Editing a minibinder against a Sciscionella acid phosphatase

A loop phenylalanine, with a leucine two places along, marks the binding site on this target, a HAD family acid phosphatase from Sciscionella. The binder is a 74-residue protein of three helices. All structures and outcomes described here are computed predictions, and none has been measured.

Target sequence: MHPRLPRGWAKSTALALSLAVSGTLLAGTTATAAPDPAPASARTAGAVPPWLPDYRTWIGDVTKATAPATGYLGSVPIEPGEKPAIVLDIDNTSLETQYHFRLPDIPAIEPVQRLVEAAKHRGFGVFFITGRPEPLREATRNNLRAVGYPVDGLVLHPLLSTESLQAFKQHAREGLENRGYTIVANIGNSAGDLAGGHAEHTVKLPDYHGWLA

Starting binder: MTKEELKKKYKKKMKKYLKIYLKNQGTKEELEFFEEYMDEYIDEVLDEFFEDFDLDSEEYFLLFFYINFARRRR

Modelled complex:
């Protein structure tokens, strides 16, 4: 006998909001007591939570955040023998996960593609370090490649790890440095993506006080 | 495979991964919630997945679940 979750999902959403303050199950605020009941709205077009800006505003904010970094990557001095690399987060940094979720391929964030192109034109390694757990490796790699990202490496969060996401990402950057890479830029939308050093420059994308994870 | 057979297969895999994930990355409250409601919750997510997507991929189901129902957000 399995009790049904309450109709409307309001109580489940409130419980999920409590859990998602600790980072596990946020489907938005209490505003989505039920999942959007219309099948077409599962495409999430126009269903942006009220605490987040609309798509155009978000892309404008990302463009503002990435433009200086794109210039930096085009001109940063690289010493002979250096192995320059950039590191990117995935969801809401490289892929439009919140605004245009779809399967099998979440669209790339265009201003970030331009930043990555600038790095790749200079031969920089392009590495992704993500909180996505390791069982999602192939879907993640395929999505990134399908939308045009070079993927020189992909580091996912191990299921058995008890490290915080911030500590995991810091250690992953250390691992790249131990392999001889110089991380010239680390790009992410959350402060935890960028904390802990091991990059010459950080590029903070908008997360609207953590509401855009 | 029928959708019911796929749902049963995906549910088994999702329960395994979700328990491991929450044990190592979740709070005590999150783990307790899912121990009580895991079957019903995963069933609802499976119904939504198969309604919204014409995909026969266990990994895409896990991605759908992670992004929309499990990933930490503020």
């Amino acid at each position: 006998m399995h009790p049904r979750l309450p109709r409307g999902w309001a109580k489940s959403t409130a419980l999920a909001l409590s859990l998602a303050v600790s980072g596990t199950l946020l489907a938005g605020t209490t505003a989505t007591a039920a999942p959007d009941p219309a099948p077409a709205s599962a495409r999430t077009a126009g269903a942006v939570p009220p605490w987040l800006p609309d798509y155009r505003t978000w892309i404008g904010d990302v463009t503002k955040a990435t433009a200086p970094a794109t210039g930096y990557l085009g001109s940063v001095p690289i010493e002979p023998g250096e192995k320059p690399a950039i590191v990117l987060d995935i969801d809401n940094t490289s892929l439009e996960t919140q605004y245009h979720f779809r399967l099998p391929d979440i669209p790339a964030i265009e201003p970030v593609q331009r930043l990555v192109e600038a790095a790749k034109h200079r031969g920089f390694g392009v590495f992704f370090i993500t909180g996505r757990p390791e069982p999602l490796r192939e879907a993640t790699r395929n999505n990134l490649r399908a939308v045009g990202y070079p993927v020189d490496g992909l580091v996912l969060h191990p299921l058995l790890s008890t490290e915080s996401l911030q500590a995991f990402k810091q250690h992953a950057r250390e691992g790249l440095e131990n392999r001889g890479y110089t991380i010239v830029a680390n790009i992410g939308n959350s402060a935890g993506d960028l904390a802990g050093g091991h990059a010459e420059h950080t590029v903070k994308l908008p997360d609207y006080h953590g509401w855009l994870a | 495979m029928t959708k019911e057979e796929l749902k049963k297969k995906y549910k088994k895999k999702m329960k395994k991964y979700l328990k491991i994930y929450l044990k190592n990355q979740g709070t005590k409250e999150e783990l307790e919630f899912f121990e009580e409601y895991m079957d019903e919750y995963i069933d609802e997510v499976l119904d939504e997945f198969f309604e919204d997507f014409d995909l026969d991929s266990e990994e895409y189901f896990l991605l759908f679940f992670y992004i929309n129902f499990a990933r930490r957000r503020r």

At the start, the binder's first helix lies against target Pro135 and the Leu159–Glu163 loop. Its second reaches the target's N-terminal segment and joins the third around target Phe101 and Leu103. Each round edits the best design so far and is compared with it.

Round 1. E30I replaces a second-helix glutamate that has no steady target contact. The variant comes out behind in the prediction. Ile30 meets target Leu17 and Ala20, but the binder shifts and its Gln25 loses a hydrogen bond to the backbone of target Ser161. The new nonpolar contacts may come at the expense of the original fit.

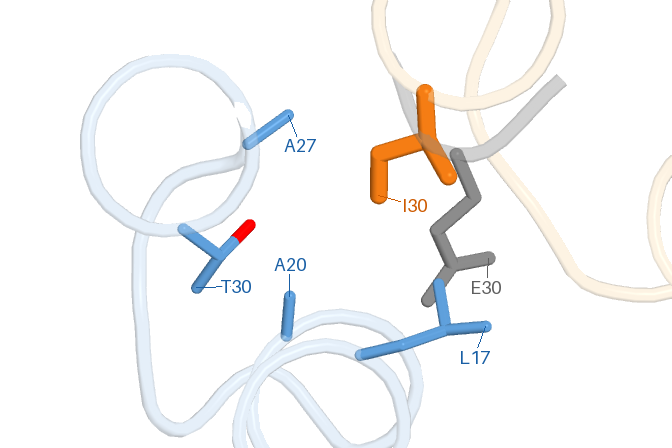
E30I near target Leu17 and Ala20, with the old binder overlaid on the new pose: old side chain gray, new orange, target residues blue. These views use one predicted model apiece and draw its polar contacts as dashes; some don't hold up in repeat predictions, and the text doesn't count them.

Round 2. F33S removes a second-helix ring with no persistent partner on the target. The score is essentially level. Serine finds no partner either, suggesting that the ring contributes little in this design.

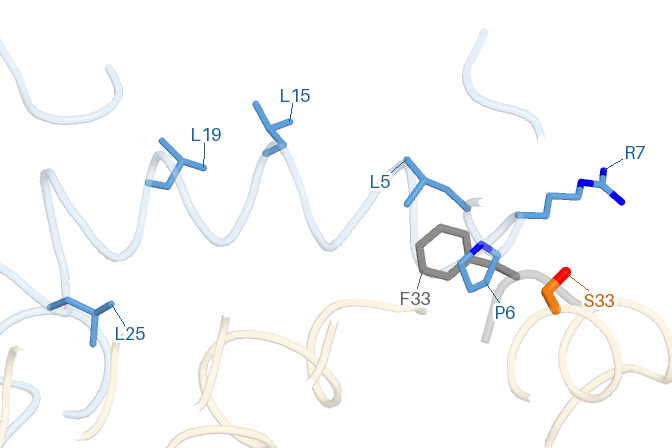
F33S near target Leu5, Pro6 and Arg7.

Round 3. F64W enlarges a third-helix ring that rests on target Phe101. The edit is predicted to impair binding severely. Trp64 still touches Phe101, but binder Asn24 leaves target Thr162 and binder Gln25 loses its bond to target Ser161. The bulkier indole probably displaces the binder, disturbing the first helix.

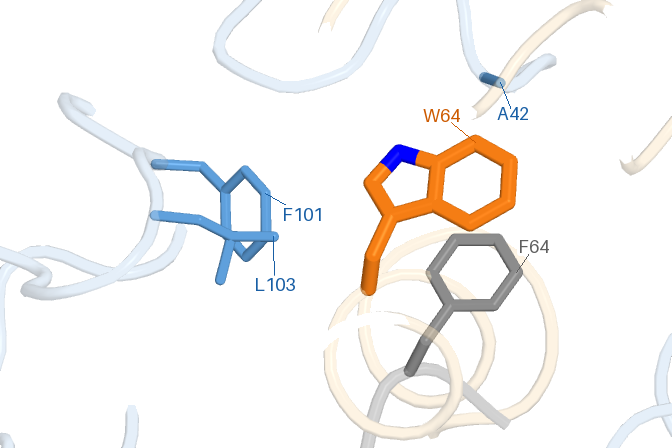
F64W beside target Phe101 and Leu103.

Round 4. Q25I/E40D alters two hydrogen-bonding residues: Gln25 bonds to the backbone of target Ser161 and Glu163, and Glu40 to target His2. The pair is inferior by the score. Ile25 has no lasting contact, and Asp40 only grazes target Trp9. Isoleucine's side chain cannot hydrogen-bond and aspartate has less reach, so either edit could be responsible.

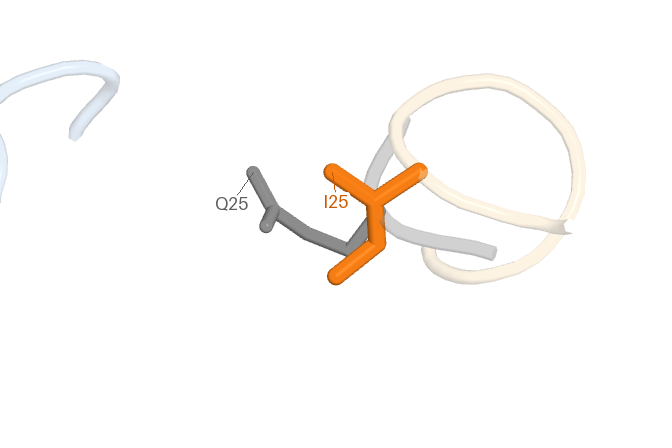
Q25I, with the old binder overlaid on the new pose and no target residue near enough to draw.

Round 5. Y60E puts an acid in place of a third-helix tyrosine lying against target Leu103, Pro104 and Ala139. The prediction places it behind. Glu60 keeps the first two contacts but loses Ala139, and a carboxylate likely suits this nonpolar patch less well than a broad ring.

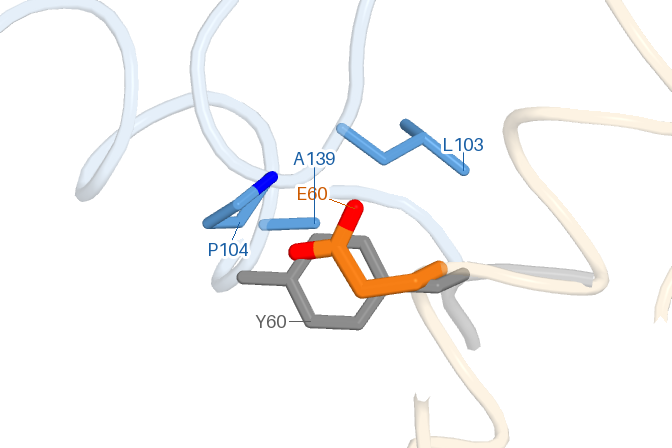
Y60E with target Leu103, Pro104 and Ala139.

Round 6. E30V/E51Y changes two second-helix glutamates, neither in regular contact with the target. The result is far inferior by the score. Val30 reaches target Leu17 in a shifted pose, while Tyr51 finds no partner. The move toward Leu17 recalls round 1, although the two edits cannot be separated.

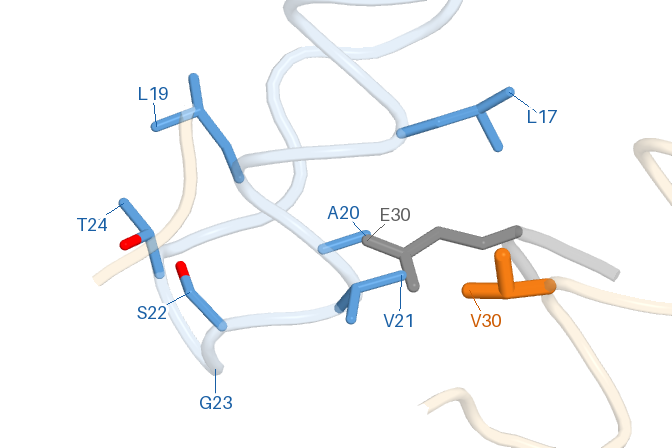
E30V near target Leu17, Ala20 and Val21.

Round 7. E30A/R73W shortens the same unengaged Glu30 and replaces Arg73, which brushes target Val21 and Ala213 from the third helix. This variant falls far behind in the prediction. No reliable pose emerges, so contacts cannot explain the loss. Every variant lacking Glu30 has fared worse, hinting that a polar residue is preferred there, though only round 1 isolates the position.

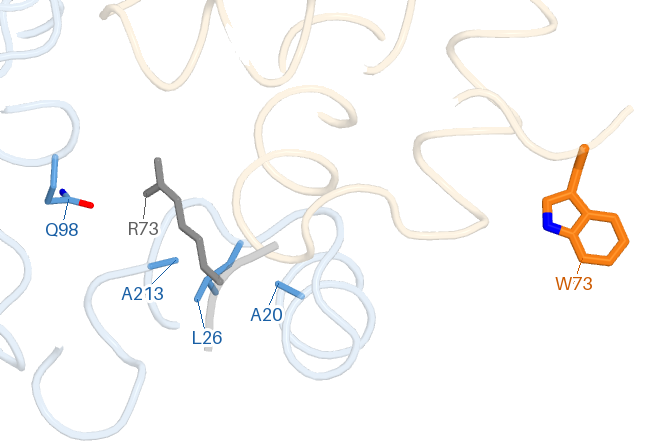
R73W near target Gln98 and Ala213, with the variant overlaid on the earlier design's pose.

Round 8. E44D/Y66W shortens Glu44, which skims target Trp9, and enlarges Tyr66, which lies on target Arg132, Pro133 and Leu136 and hydrogen-bonds to the Gly131 backbone. Together they are predicted to improve binding, and both are carried forward. Asp44 makes no steady contact, while Trp66 gives up the hydrogen bond but keeps the other three partners. As the pose shifts, binder Phe69 and Arg72 reach target Trp9. The wider ring may cover the proline and leucine better, but this round cannot apportion credit.

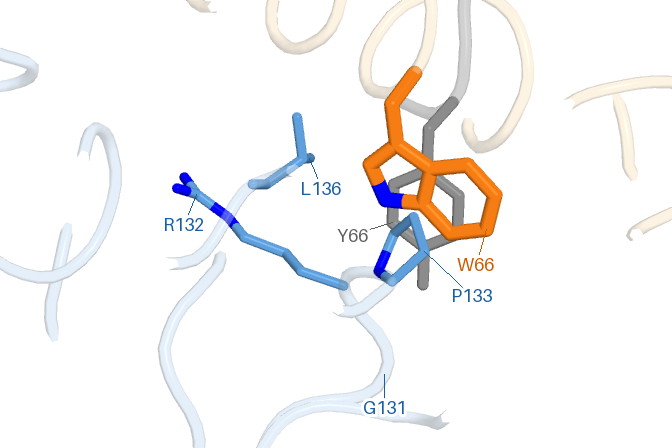
Y66W with target Gly131, Arg132, Pro133 and Leu136.

Round 9. L55P replaces a leucine that touches target Leu103 from the loop between the second and third helices. Predicted binding hardly changes, and the edit is not kept. Pro55 loses the contact, which may be dispensable because several other binder residues surround Leu103.

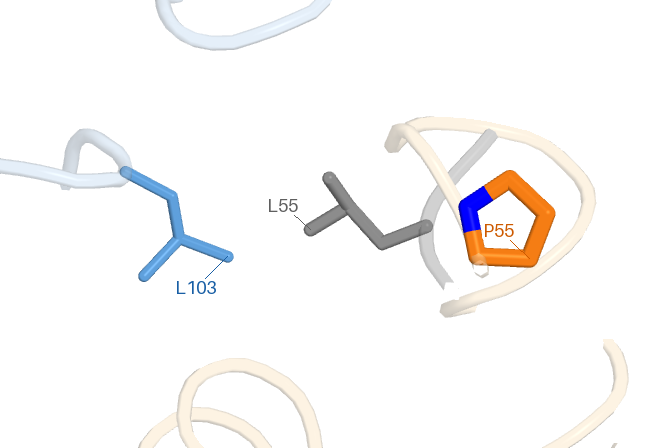
L55P beside target Leu103.

Round 10. D44E restores glutamate where Asp44 has no stable contact. The two designs tie by the score, and Asp44 stays. Glu44 is equally unengaged. Because this variant differs from the start only by Y66W, it points to the tryptophan as the source of the gain in round 8.

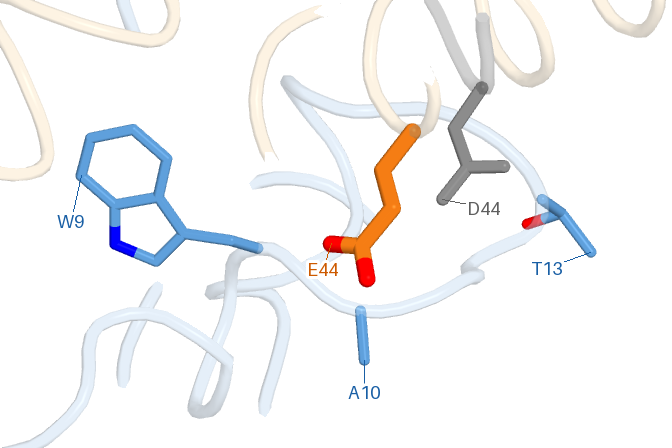
D44E near target Trp9, Ala10 and Thr13.

Round 11. Y17I exchanges a first-helix tyrosine, set against target Pro135 and Leu159, for a branched aliphatic residue. It comes out ahead in the prediction and joins the best design so far. Ile17 retains both partners, and a compact, wholly nonpolar side chain plausibly fits them better. The gain comes even though binder Glu59 loses a hydrogen bond to the backbone of target Glu138 and now sits near its like charge.

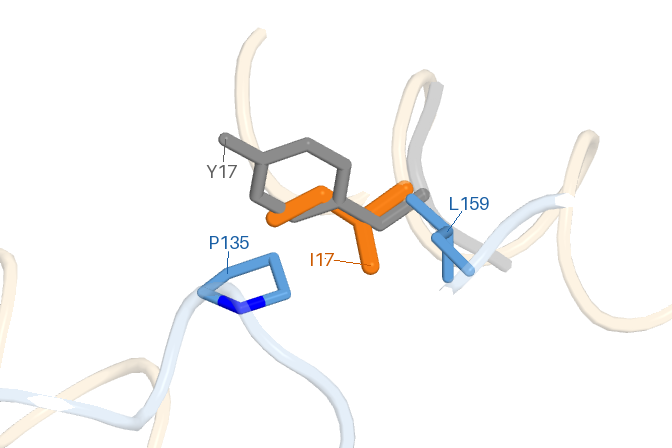
Y17I with target Pro135 and Leu159.

Round 12. N68R adds a positive charge at a third-helix position without steady target contact. The score shows no real difference. Arg68 gains no partner, and although binder Glu59 moves away from the charge of target Glu138, no benefit follows.

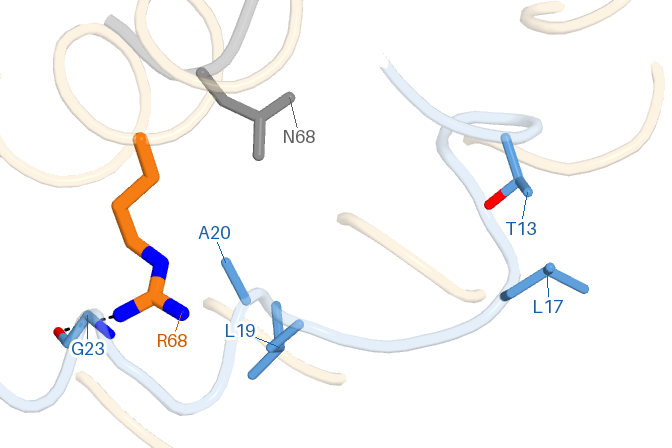
N68R near target Thr13, Leu17 and Ala20.

Round 13. Y21F/E36R removes the hydroxyl from Tyr21, which leans on target Leu159, and reverses the charge of Glu36, which just reaches target Pro3. The pair finishes about even in the prediction. Phe21 only brushes Leu159 and Arg36 holds no contact, so both original contacts appear minor, unless the effects cancel.

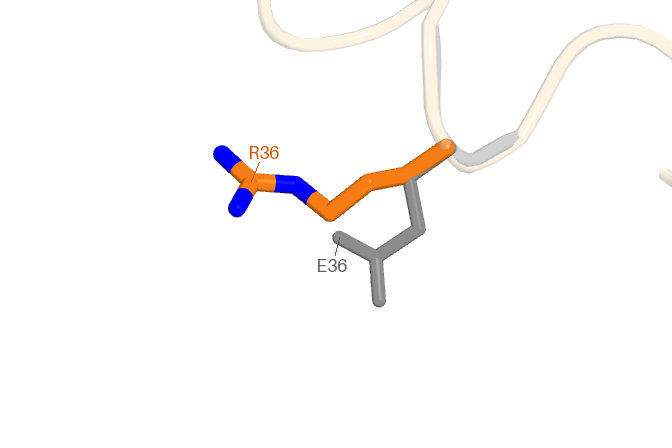
E36R, with the old binder overlaid on the new pose and no target residue within drawing range.

Round 14. D44E again lengthens the unengaged Asp44, now with Ile17 present. Predicted binding is much the same. Glu44 remains free of the target, and a new hydrogen bond from binder Glu30 to target Trp9 brings no evident advantage.

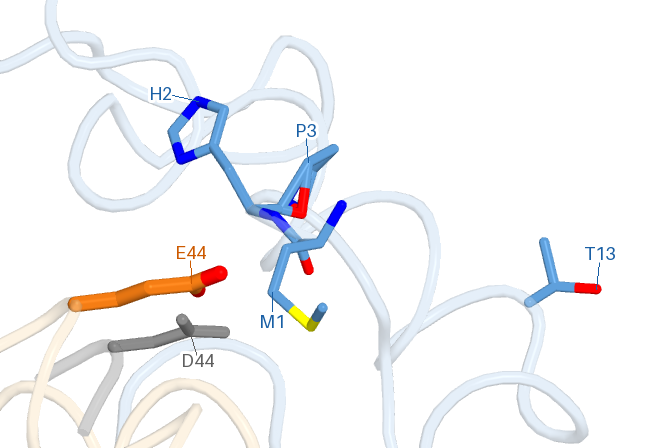
D44E near target His2, Pro3 and Thr13.

Round 15. D44I makes that same contact-free position nonpolar. The variant is neither superior nor inferior by the score. Ile44 does reach target Leu17, but position 44 seems indifferent among the three side chains tried.

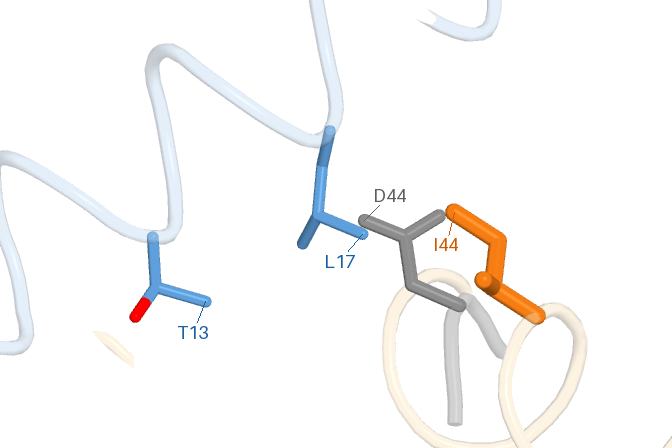
D44I with target Thr13 and Leu17.

Round 16. E48D shortens a second-helix glutamate that stays clear of the target. The prediction is level with the best design so far. Asp48 also stays clear, and keeping the charge away from the interface probably changes little.

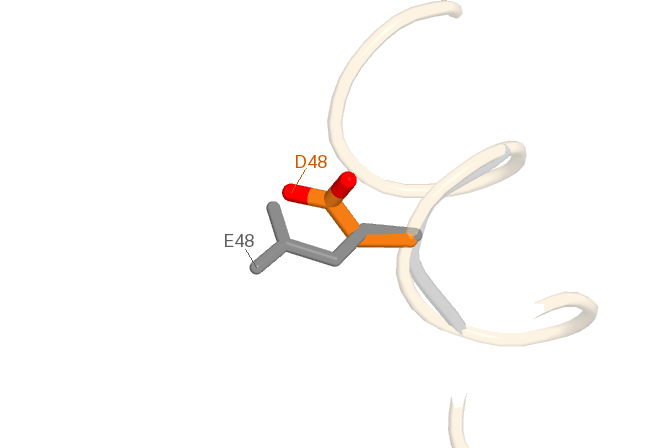
E48D, with the old binder overlaid on the new pose and no target residue close enough to show.

Round 17. E32T/W66R replaces Glu32, which touches target Pro3, and Trp66, which covers target Pro133 and Leu136. The pair is predicted to impair binding greatly. The model finds no trustworthy pose, leaving no contacts to interpret. Trading a ring for a flexible cation on a nonpolar patch is a plausible cause, but E32T may contribute.

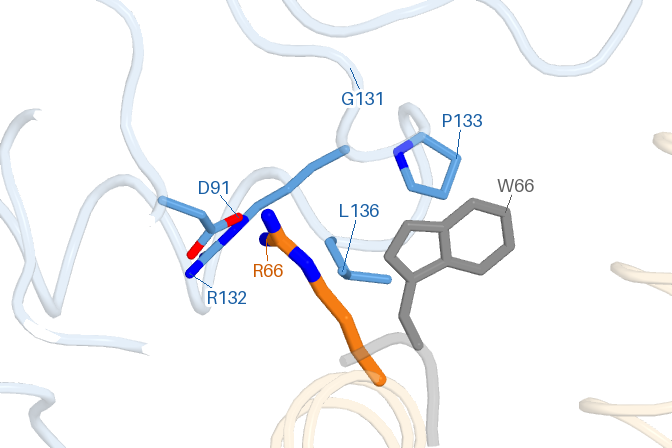
W66R near target Arg132, Pro133 and Leu136, with the variant overlaid on the earlier design's pose.

The best design overall comes from round 11 and carries Y17I/E44D/Y66W. It is far superior to the start by the score, and its interface is predicted with confidence.

Final binder: MTKEELKKKYKKKMKKILKIYLKNQGTKEELEFFEEYMDEYIDDVLDEFFEDFDLDSEEYFLLFFWINFARRRR

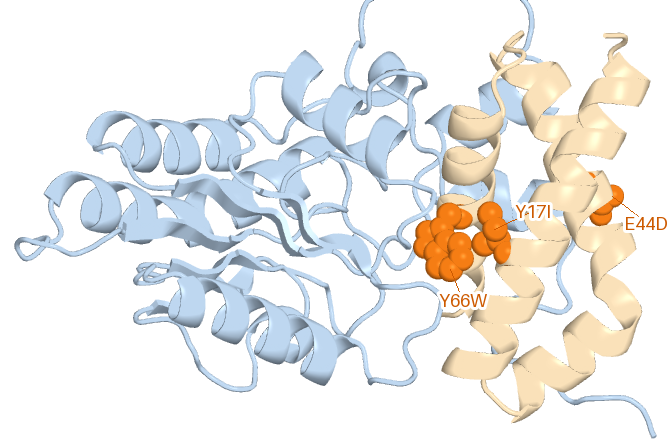
The final complex, with the target pale blue, the binder pale orange and side chains that differ from the start as orange spheres.

The predictions favor nonpolar side chains sized to each patch of this target. Binder position 66 prefers tryptophan to tyrosine over target Pro133 and Leu136, whereas position 17 prefers isoleucine to tyrosine against target Pro135 and Leu159. Target Phe101 suits phenylalanine at binder position 64, and target Leu103, Pro104 and Ala139 suit tyrosine at position 60. Binder Phe49, Phe53, Leu63 and Ile67 complete this cluster but were never varied. Binder Gln25, bonded to the backbone of target Ser161 and Glu163, appears worth keeping, though it was never edited alone.

The predictions disfavor tryptophan at binder position 64, an acid at 60, nonpolar replacements for Glu30 and, less certainly, arginine at 66. The substitutions tried at binder positions 33, 44, 48, 55 and 68 make little difference, and added contacts with target Leu17 never coincide with a predicted gain.